The starting design is a 122-residue nanobody that sits against a bleomycin resistance protein from the Terrabacteria group, mainly through its CDR2 and CDR3 loops. All structures and binding effects here are computed rather than measured, and may be mistaken.

Target sequence: MKFNALIPELSVKDIKKSKWFYIEIIGFQLEYERTDDKFAFLSLNGAQIMIEEVNGFWNTGVLEYPFGRGINFQILTNDIQPIVERLIQNEFLLFREPTVNEYKSKHNLIKELEFLVQDPDGYLLRFSQESSS

Starting binder: EVQLVESGGRLVRTGGSLRLSCAASGRTDGVNAVGWFRQAPGKEREVVAAINWSFGSAWHADFVKGRFTISRDNAKNTVYLQMNSLKPEDTAVYYCAAIPGQYLNESAFDYWGQGTQVTVSS

Backbone model:
């Protein structure tokens, strides 16, 4: 497995709940785990994240919901709808409903269909489906 | 600590309409979502609808879609449940509840109101 140059590691309250959310609900692949350390390495469409149950090593301050304040993780995907459907079916409240955003890159008009959801600890995920106009 | 007070429950006729209110007071800065639950006699408590406190994203259970609408008024720290086309099976005690998270499982809700009775007569 090739590691990305930047791989966020998220401290989580309950590794089992986070694994269920990321793997079963969102659709991340479990690439590697260290069960005794309550640690998992996850990937989705080339995005890589690590999750580890809170143990104090990475606490830069008091951890209170929502974790990861001031950050969002944009995750590009080919199709957001299966993710949205699984979230709604599992009684998750989206942070923001699917919305089309337009922005101009250097030579193109880009349309993104995206939604936002917080994971069980409040980390803000932004799933974006790119489409050309 | 947040305190939640429901109001607006009463007896209404089948096909009627009713609006429930949930007023929040105290420490509301930790509230991320507010939901309405209901419990009919002899049944489990079930989630009816929920709303994101800050951004207003809403979720509605399938059995109330098209009939009930959750909304909020940030200036009044109040969440509403507009209930239309009421049926006798909507008879229940309706509870307002709040959580810091987004998952709508009943056990995730930390703060509960006392409940308000809705009775729908045939």
């Amino acid at each position: 497995m090739k590691f990305n140059a930047l791989i966020p590691e998220l401290s989580v309250k309950d590794i089992k709940k986070s694994k269920w959310f990321y793997i079963e609900i969102i659709g991340f692949q479990l690439e590697y785990e260290r069960t005794d350390d309550k640690f998992a390495f996850l990937s989705l469409n080339g995005a890589q994240i690590m999750i580890e149950e809170v143990n104090g090593f990475w606490n830069t301050g008091v951890l209170e919901y929502p974790f990861g304040r001031g950050i969002n993780f944009q995750i590009l995907t080919n199709d957001i709808q299966p993710i949205v459907e699984r979230l709604i079916q599992n009684e998750f409240l989206l942070f923001r409903e699917p919305t089309v955003n337009e922005y101009k890159s250097k030579h193109n008009l880009i349309k993104e269909l995206e939604f936002l959801v917080q994971d069980p600890d409040g980390y803000l995920l932004r799933f974006s489906q790119e489409s050309s106009s | 600590e947040v305190q939640l007070v429901e109001s607006g429950g009463r007896l209404v006729r089948t096909g009627g309409s009713l609006r429930l209110s949930c007023a929040a007071s105290g420490r509301t800065d930790g509230v991320n979502a507010v939901g309405w639950f209901r419990q009919a006699p002899g049944k489990e408590r079930e989630v009816v609808a929920a709303i994101n406190w800050s951004f207003g994203s809403a979720w509605h259970a399938d059995f109330v879609k098209g009939r009930f609408t959750i909304s909020r008024d940030n200036a009044k720290n109040t969440v509403y449940l507009q209930m239309n086309s009421l049926k006798p099976e909507d008879t229940a005690v309706y509870y307002c509840a709040a959580i810091p998270g987004q998952y709508l499982n009943e056990s995730a809700f930390d703060y509960w109101g006392q409940g308000t009775q809705v009775t729908v007569s045939s």

Numbering runs sequentially along each chain, without an antibody scheme. In CDR3, the backbones of Gln102 and Leu104 hydrogen-bond to those of target Leu93 and Glu91, while Tyr103 rests against target Trp20, Glu91 and Phe92. CDR2 reaches target Ile88, Glu91 and Phe95, and Asn32 in CDR1 hydrogen-bonds to target Gln118.

The first variant changes binder Ile51 to Val and Leu104 to His. Ile51, in CDR2, only grazes target Leu93, whereas Leu104 lies against Glu91 and Leu93. The variant scores below the start and yields no reliable pose. A polar ring may suit this surface less than leucine does, but the two mutations cannot be separated.

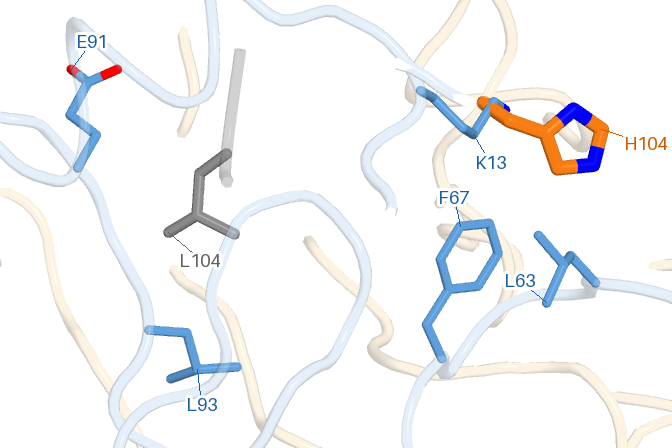
Leu104 to His, laid onto the earlier pose, with the old side chain gray, the new one orange and target residues, including Glu91 and Leu93, blue. These views use one predicted model apiece and draw its polar contacts as dashes; a bond that most other predictions lack is treated as absent in the text.

In CDR2, Phe55 to Ile is paired with Trp59 to Tyr. Phe55 leans on target Phe95; Trp59 covers target Ile88 and Glu91 and hydrogen-bonds to the Ile88 backbone. Predicted binding is weaker, and the binder's placement is uncertain. Tyrosine may fail to reproduce the indole's bond and broad face, though either mutation could be responsible.

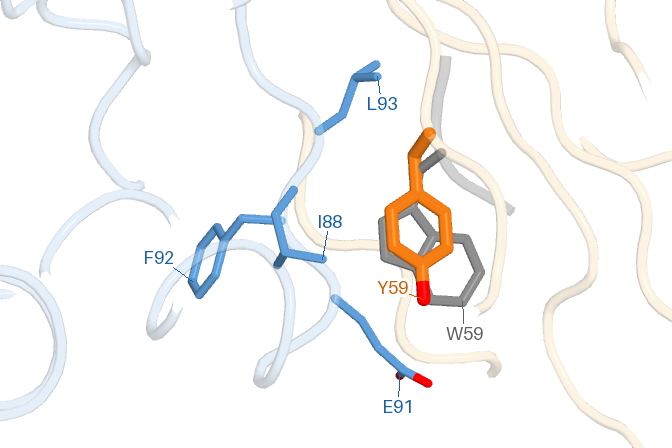
Trp59 to Tyr beside target Ile88, Glu91, Phe92 and Leu93.

Ala50 to Ile enlarges a CDR2 residue that just reaches target Leu93. The calculation disfavors it. There is no dependable structure to inspect, but a branched side chain may need more room than this position offers.

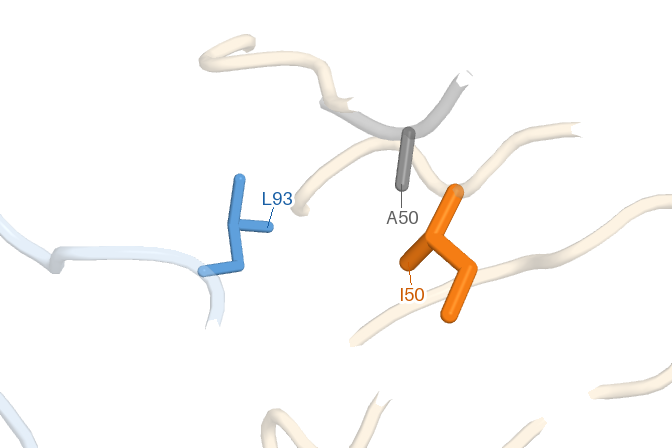
Ala50 to Ile near target Leu93.

Leu104 to Phe alone replaces the binder side chain lying on target Glu91 and Leu93. It is predicted to weaken binding, and no trustworthy pose emerges. Both residues are hydrophobic, so shape probably matters: a flat, rigid ring could disturb the backbone pairing here.

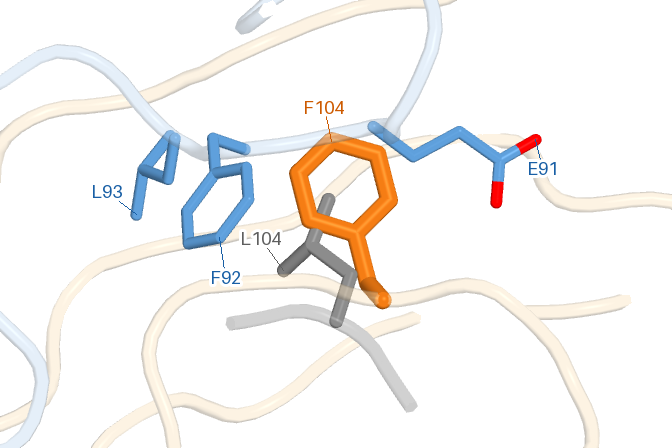
Leu104 to Phe with target Glu91, Phe92 and Leu93.

Asn52 to Pro alters a CDR2 residue in faint contact with target Leu93 and Phe95. This variant scores below the start, which remains the best design so far. Its contacts cannot be assigned with confidence. Proline restricts the backbone and lacks an amide hydrogen, so it may distort the loop.

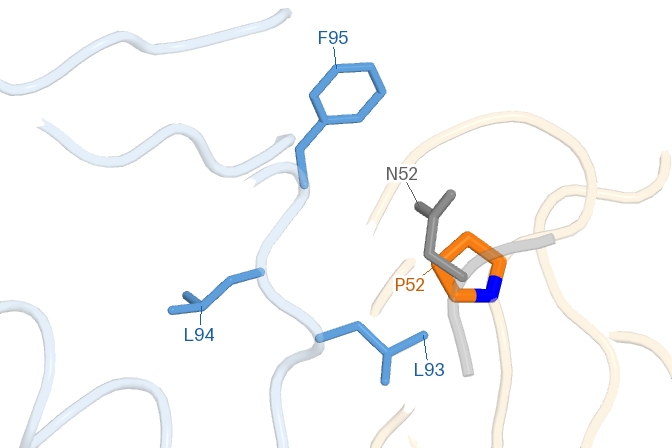
Asn52 to Pro near target Leu93, Leu94 and Phe95.

Gln102 to Asn shortens a CDR3 side chain that touches and hydrogen-bonds to target Gln118. Predicted binding is far stronger, and the mutation is carried forward. Asn102 keeps the backbone pairing with target Leu93, rests against that residue, and hydrogen-bonds through its side chain to the backbones of Leu93 and Gln118. Binder Tyr103 loses its contact with target Glu91. The shorter side chain probably fits better this close to the target's main chain.

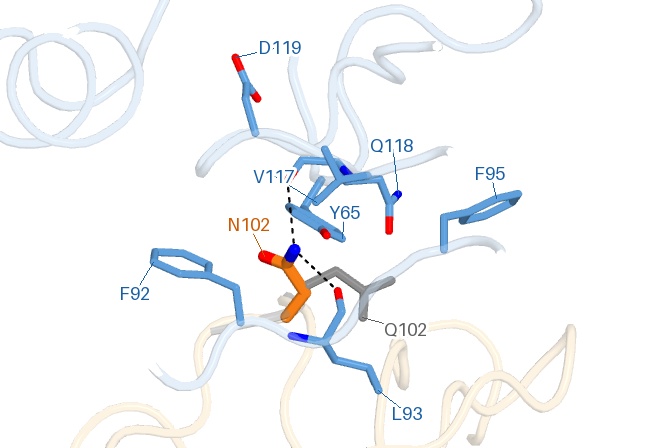
Gln102 to Asn among target residues including Phe92, Leu93 and Gln118.

Phe55 to Thr removes the CDR2 ring that leans on target Phe95. The variant scores above the best design so far and replaces it. Thr55 still touches Phe95 and now hydrogen-bonds to its backbone, while binder Asn52 settles against target Leu93. Threonine offers a methyl for packing and a hydroxyl for bonding, a combination that seems to suit this spot.

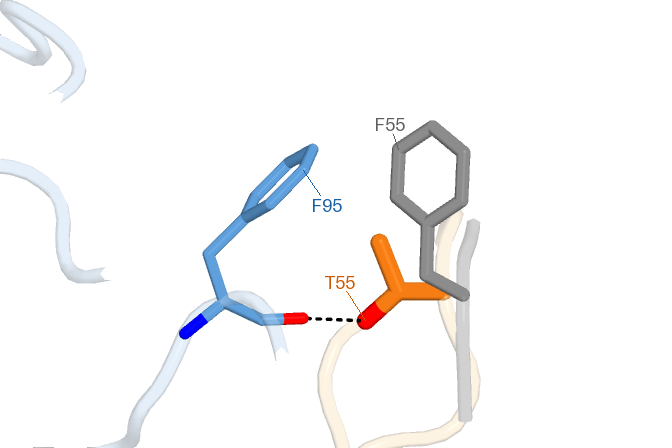
Phe55 to Thr beside target Phe95.

Next door, Ser54 to Val changes a residue that only brushes target Phe95. Predicted binding is about the same, so serine stays. Binder Leu104 registers packing against target Leu93, as it did at the start, but Val54 makes no lasting contact, which may explain the small effect.

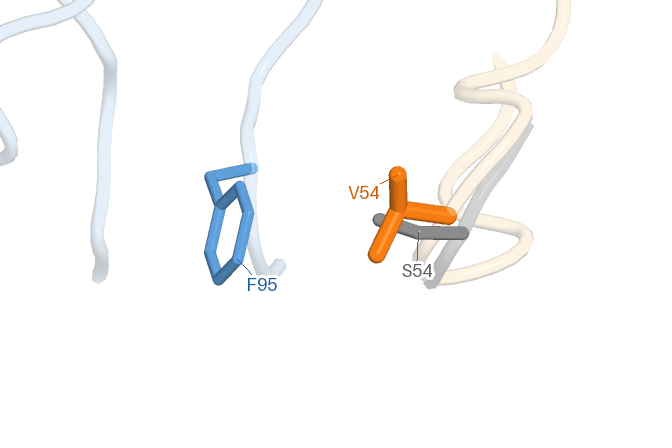
Ser54 to Val near target Phe95.

Two CDR3 mutations come together, Pro100 to Asn and Ala108 to Glu. Pro100 lies against target Tyr65, and Ala108 has no consistent partner. The calculation favors the pair, and both are kept. Asn100 retains the Tyr65 contact, Glu108 forms a salt bridge with target Lys17, and binder Leu104 again closes on target Leu93. The charge pair is a plausible source of the gain, but no variant isolates it.

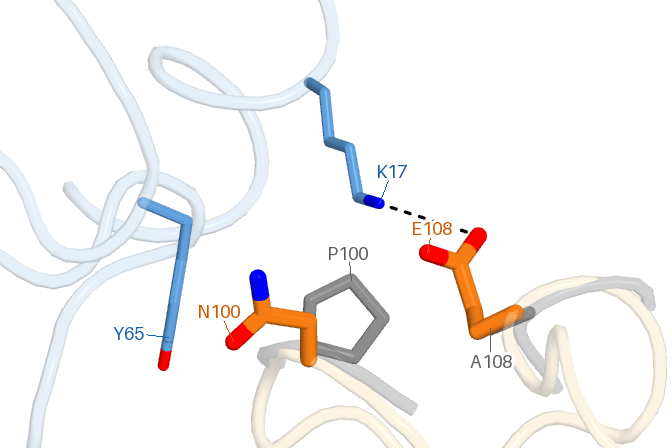
Pro100 to Asn and Ala108 to Glu with target Lys17 and Tyr65.

Asn100 to Trp and Leu104 to Trp replace the binder residues resting on target Tyr65 and on Glu91 and Leu93, respectively. The result is expected to be a far weaker binder and has no reliable pose. Either tryptophan could crowd the interface, although His, Phe and Trp at 104 now all appear in disfavored variants, suggesting that rings fit poorly there.

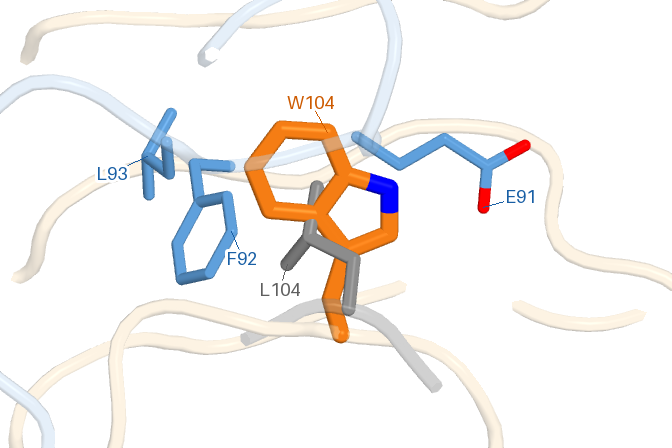
Leu104 to Trp beside target Glu91, Phe92 and Leu93.

Asn102 to Ile takes away the binder amide that bonds to the backbones of target Leu93 and Gln118. The variant scores about level with the best design so far, and Asn102 stays. Isoleucine preserves the backbone pairing and nestles against target Phe92 and Gln118, while binder Ser57 gains a hydrogen bond to target Glu97. These contacts may offset the lost bonds. Both Asn and Ile are shorter than Gln, so reach may matter more than polarity.

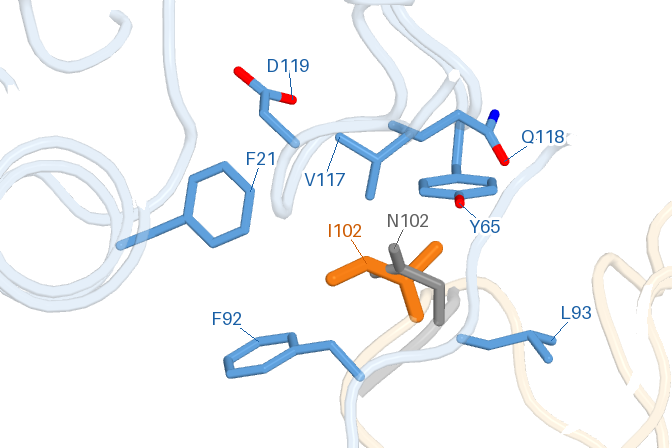
Asn102 to Ile among target residues including Phe92, Leu93 and Gln118.

Asn100 to Asp puts a negative charge on the CDR3 residue touching target Tyr65. Predicted binding hardly moves, and the mutation is not kept. The similarly shaped aspartate makes the same contact, which appears indifferent to this charge.

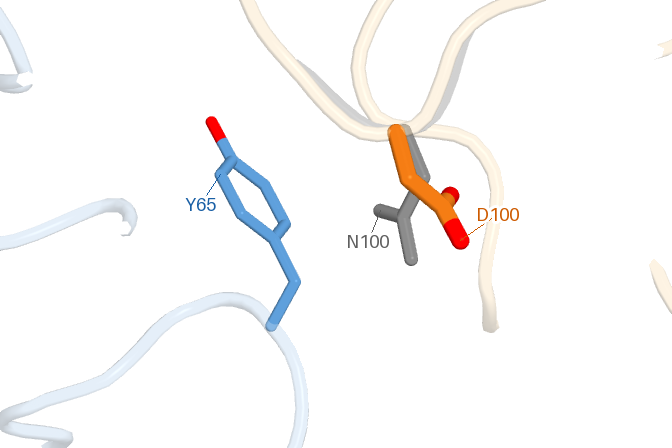
Asn100 to Asp beside target Tyr65.

In CDR2, Ala58 to Thr changes a residue that skims target Leu93 and Glu97. The calculation shows no clear preference, so alanine remains. The Thr58 backbone hydrogen-bonds to Glu97; the contacts do not explain why this brings no gain.

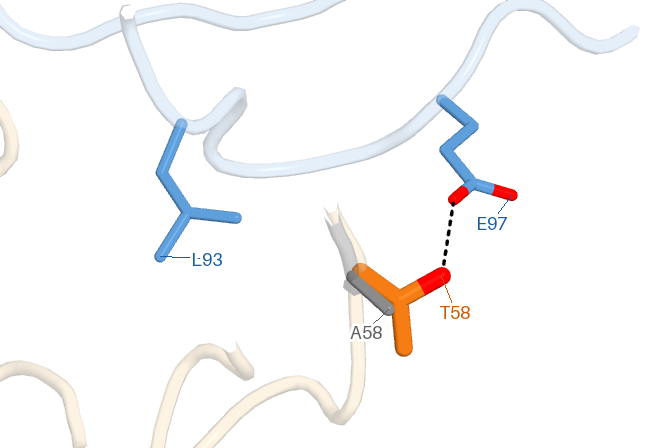
Ala58 to Thr near target Leu93 and Glu97.

Ser54 to Glu returns to the binder position at the fringe of target Phe95. It scores about the same and is left behind. Like valine, glutamate finds no steady partner, suggesting that this side chain lies largely outside the interface.

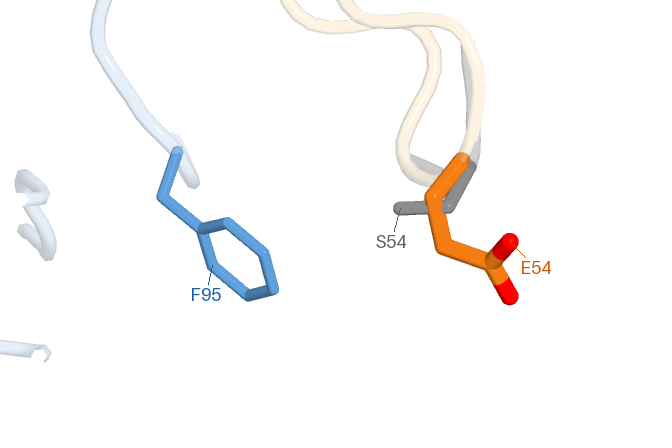
Ser54 to Glu near target Phe95.

Ile51 to Lys and Asn52 to Met alter adjacent CDR2 residues, the first grazing target Leu93 and the second resting on it. Predicted binding is essentially unchanged, and neither is adopted. Lys51 stays marginal, Met52 spans target Leu93 and Phe95, and binder Asn32 recovers its starting hydrogen bond to target Gln118. Position 52 apparently has room, consistent with proline's problem being backbone geometry, though opposing effects could cancel in this pair.

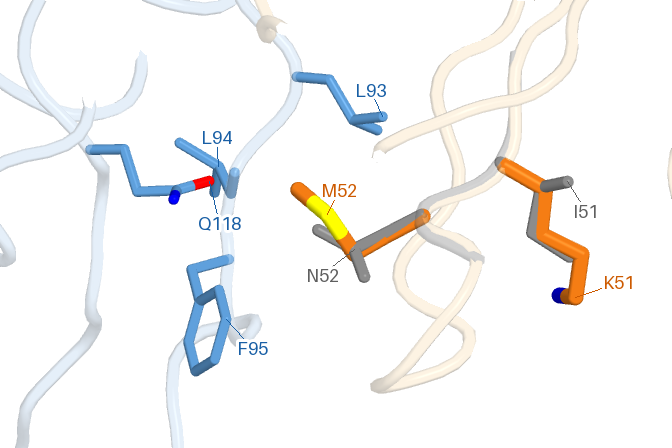
Ile51 to Lys and Asn52 to Met with target Leu93, Leu94, Phe95 and Gln118.

Gly101 to Asp adds a side chain where CDR3 lightly meets target Tyr65. The variant scores below the best design so far, even though Asp101 forms a salt bridge with target Lys17. The contacts alone do not account for this. Perhaps the loop needs glycine's flexibility, or the aspartate competes with binder Glu108 for the same lysine.

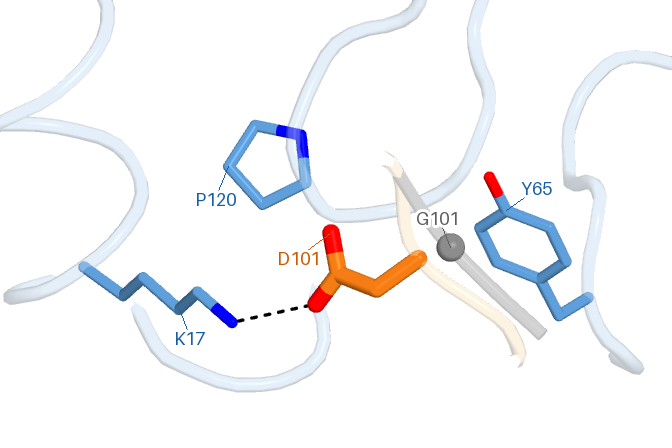
Gly101 to Asp with target Lys17, Tyr65 and Pro120.

Ser57 to Thr adds a methyl to a CDR2 residue that hydrogen-bonds to the backbone of target Leu94. The two designs score much alike, and serine is retained. Thr57 contacts target Leu94 and Glu97 and bonds to the Phe95 backbone instead, apparently an even trade.

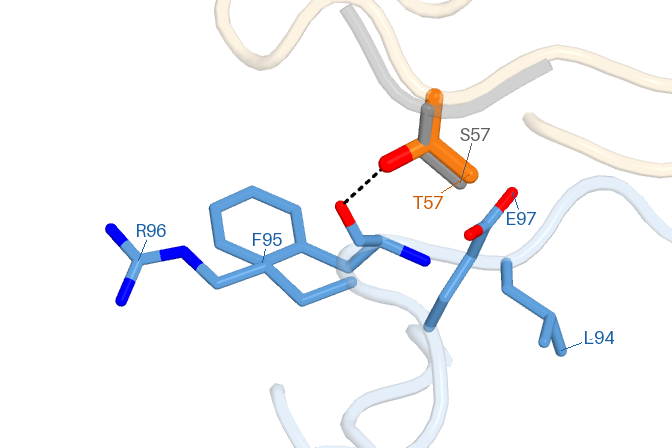
Ser57 to Thr beside target Leu94, Phe95, Arg96 and Glu97.

The best design overall carries Phe55 to Thr, Pro100 to Asn, Gln102 to Asn and Ala108 to Glu. It scores far above the start, and its interface is modelled with confidence.

Final binder: EVQLVESGGRLVRTGGSLRLSCAASGRTDGVNAVGWFRQAPGKEREVVAAINWSTGSAWHADFVKGRFTISRDNAKNTVYLQMNSLKPEDTAVYYCAAINGNYLNESEFDYWGQGTQVTVSS

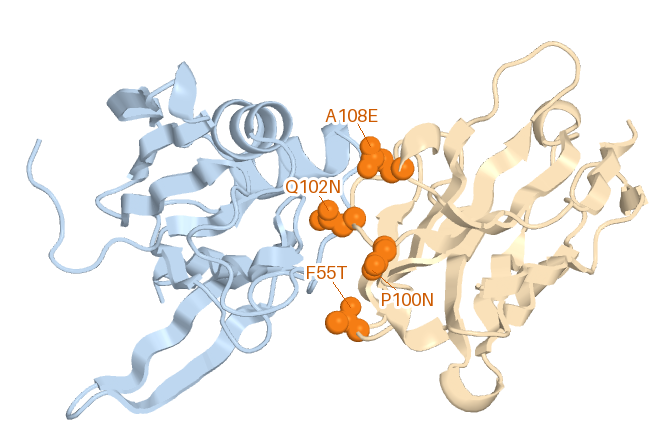
The final complex, with the target pale blue, the binder pale orange and side chains that differ from the start as orange spheres.

The predictions favor a binder that follows the target's stretch from Ile88 to Phe95, bonding to its backbone while covering its hydrophobic side chains. At the center, binder positions 102 and 104 pair with the backbones of target Leu93 and Glu91. Position 102 does best with a compact residue, Asn or Ile, and 104 with leucine, while Tyr103 between them covers target Trp20 and Phe92. In CDR2, the favored design has a small hydrogen-bonding threonine at 55, Ser or Thr at 57, and tryptophan at 59. Around this core, binder Asn32 and Asn or Asp at 100 meet target Tyr65, and an acidic residue at 108 reaches target Lys17, although the gain from 100 and 108 is seen only jointly.

The calculation argues against rings at binder position 104, isoleucine's bulk at 50, proline at 52, aspartate at 101, and Ile55 combined with Tyr59. The mutations tried at 54, 57 and 58 make little difference, and an extra hydrogen bond or salt bridge does not by itself mean stronger predicted binding.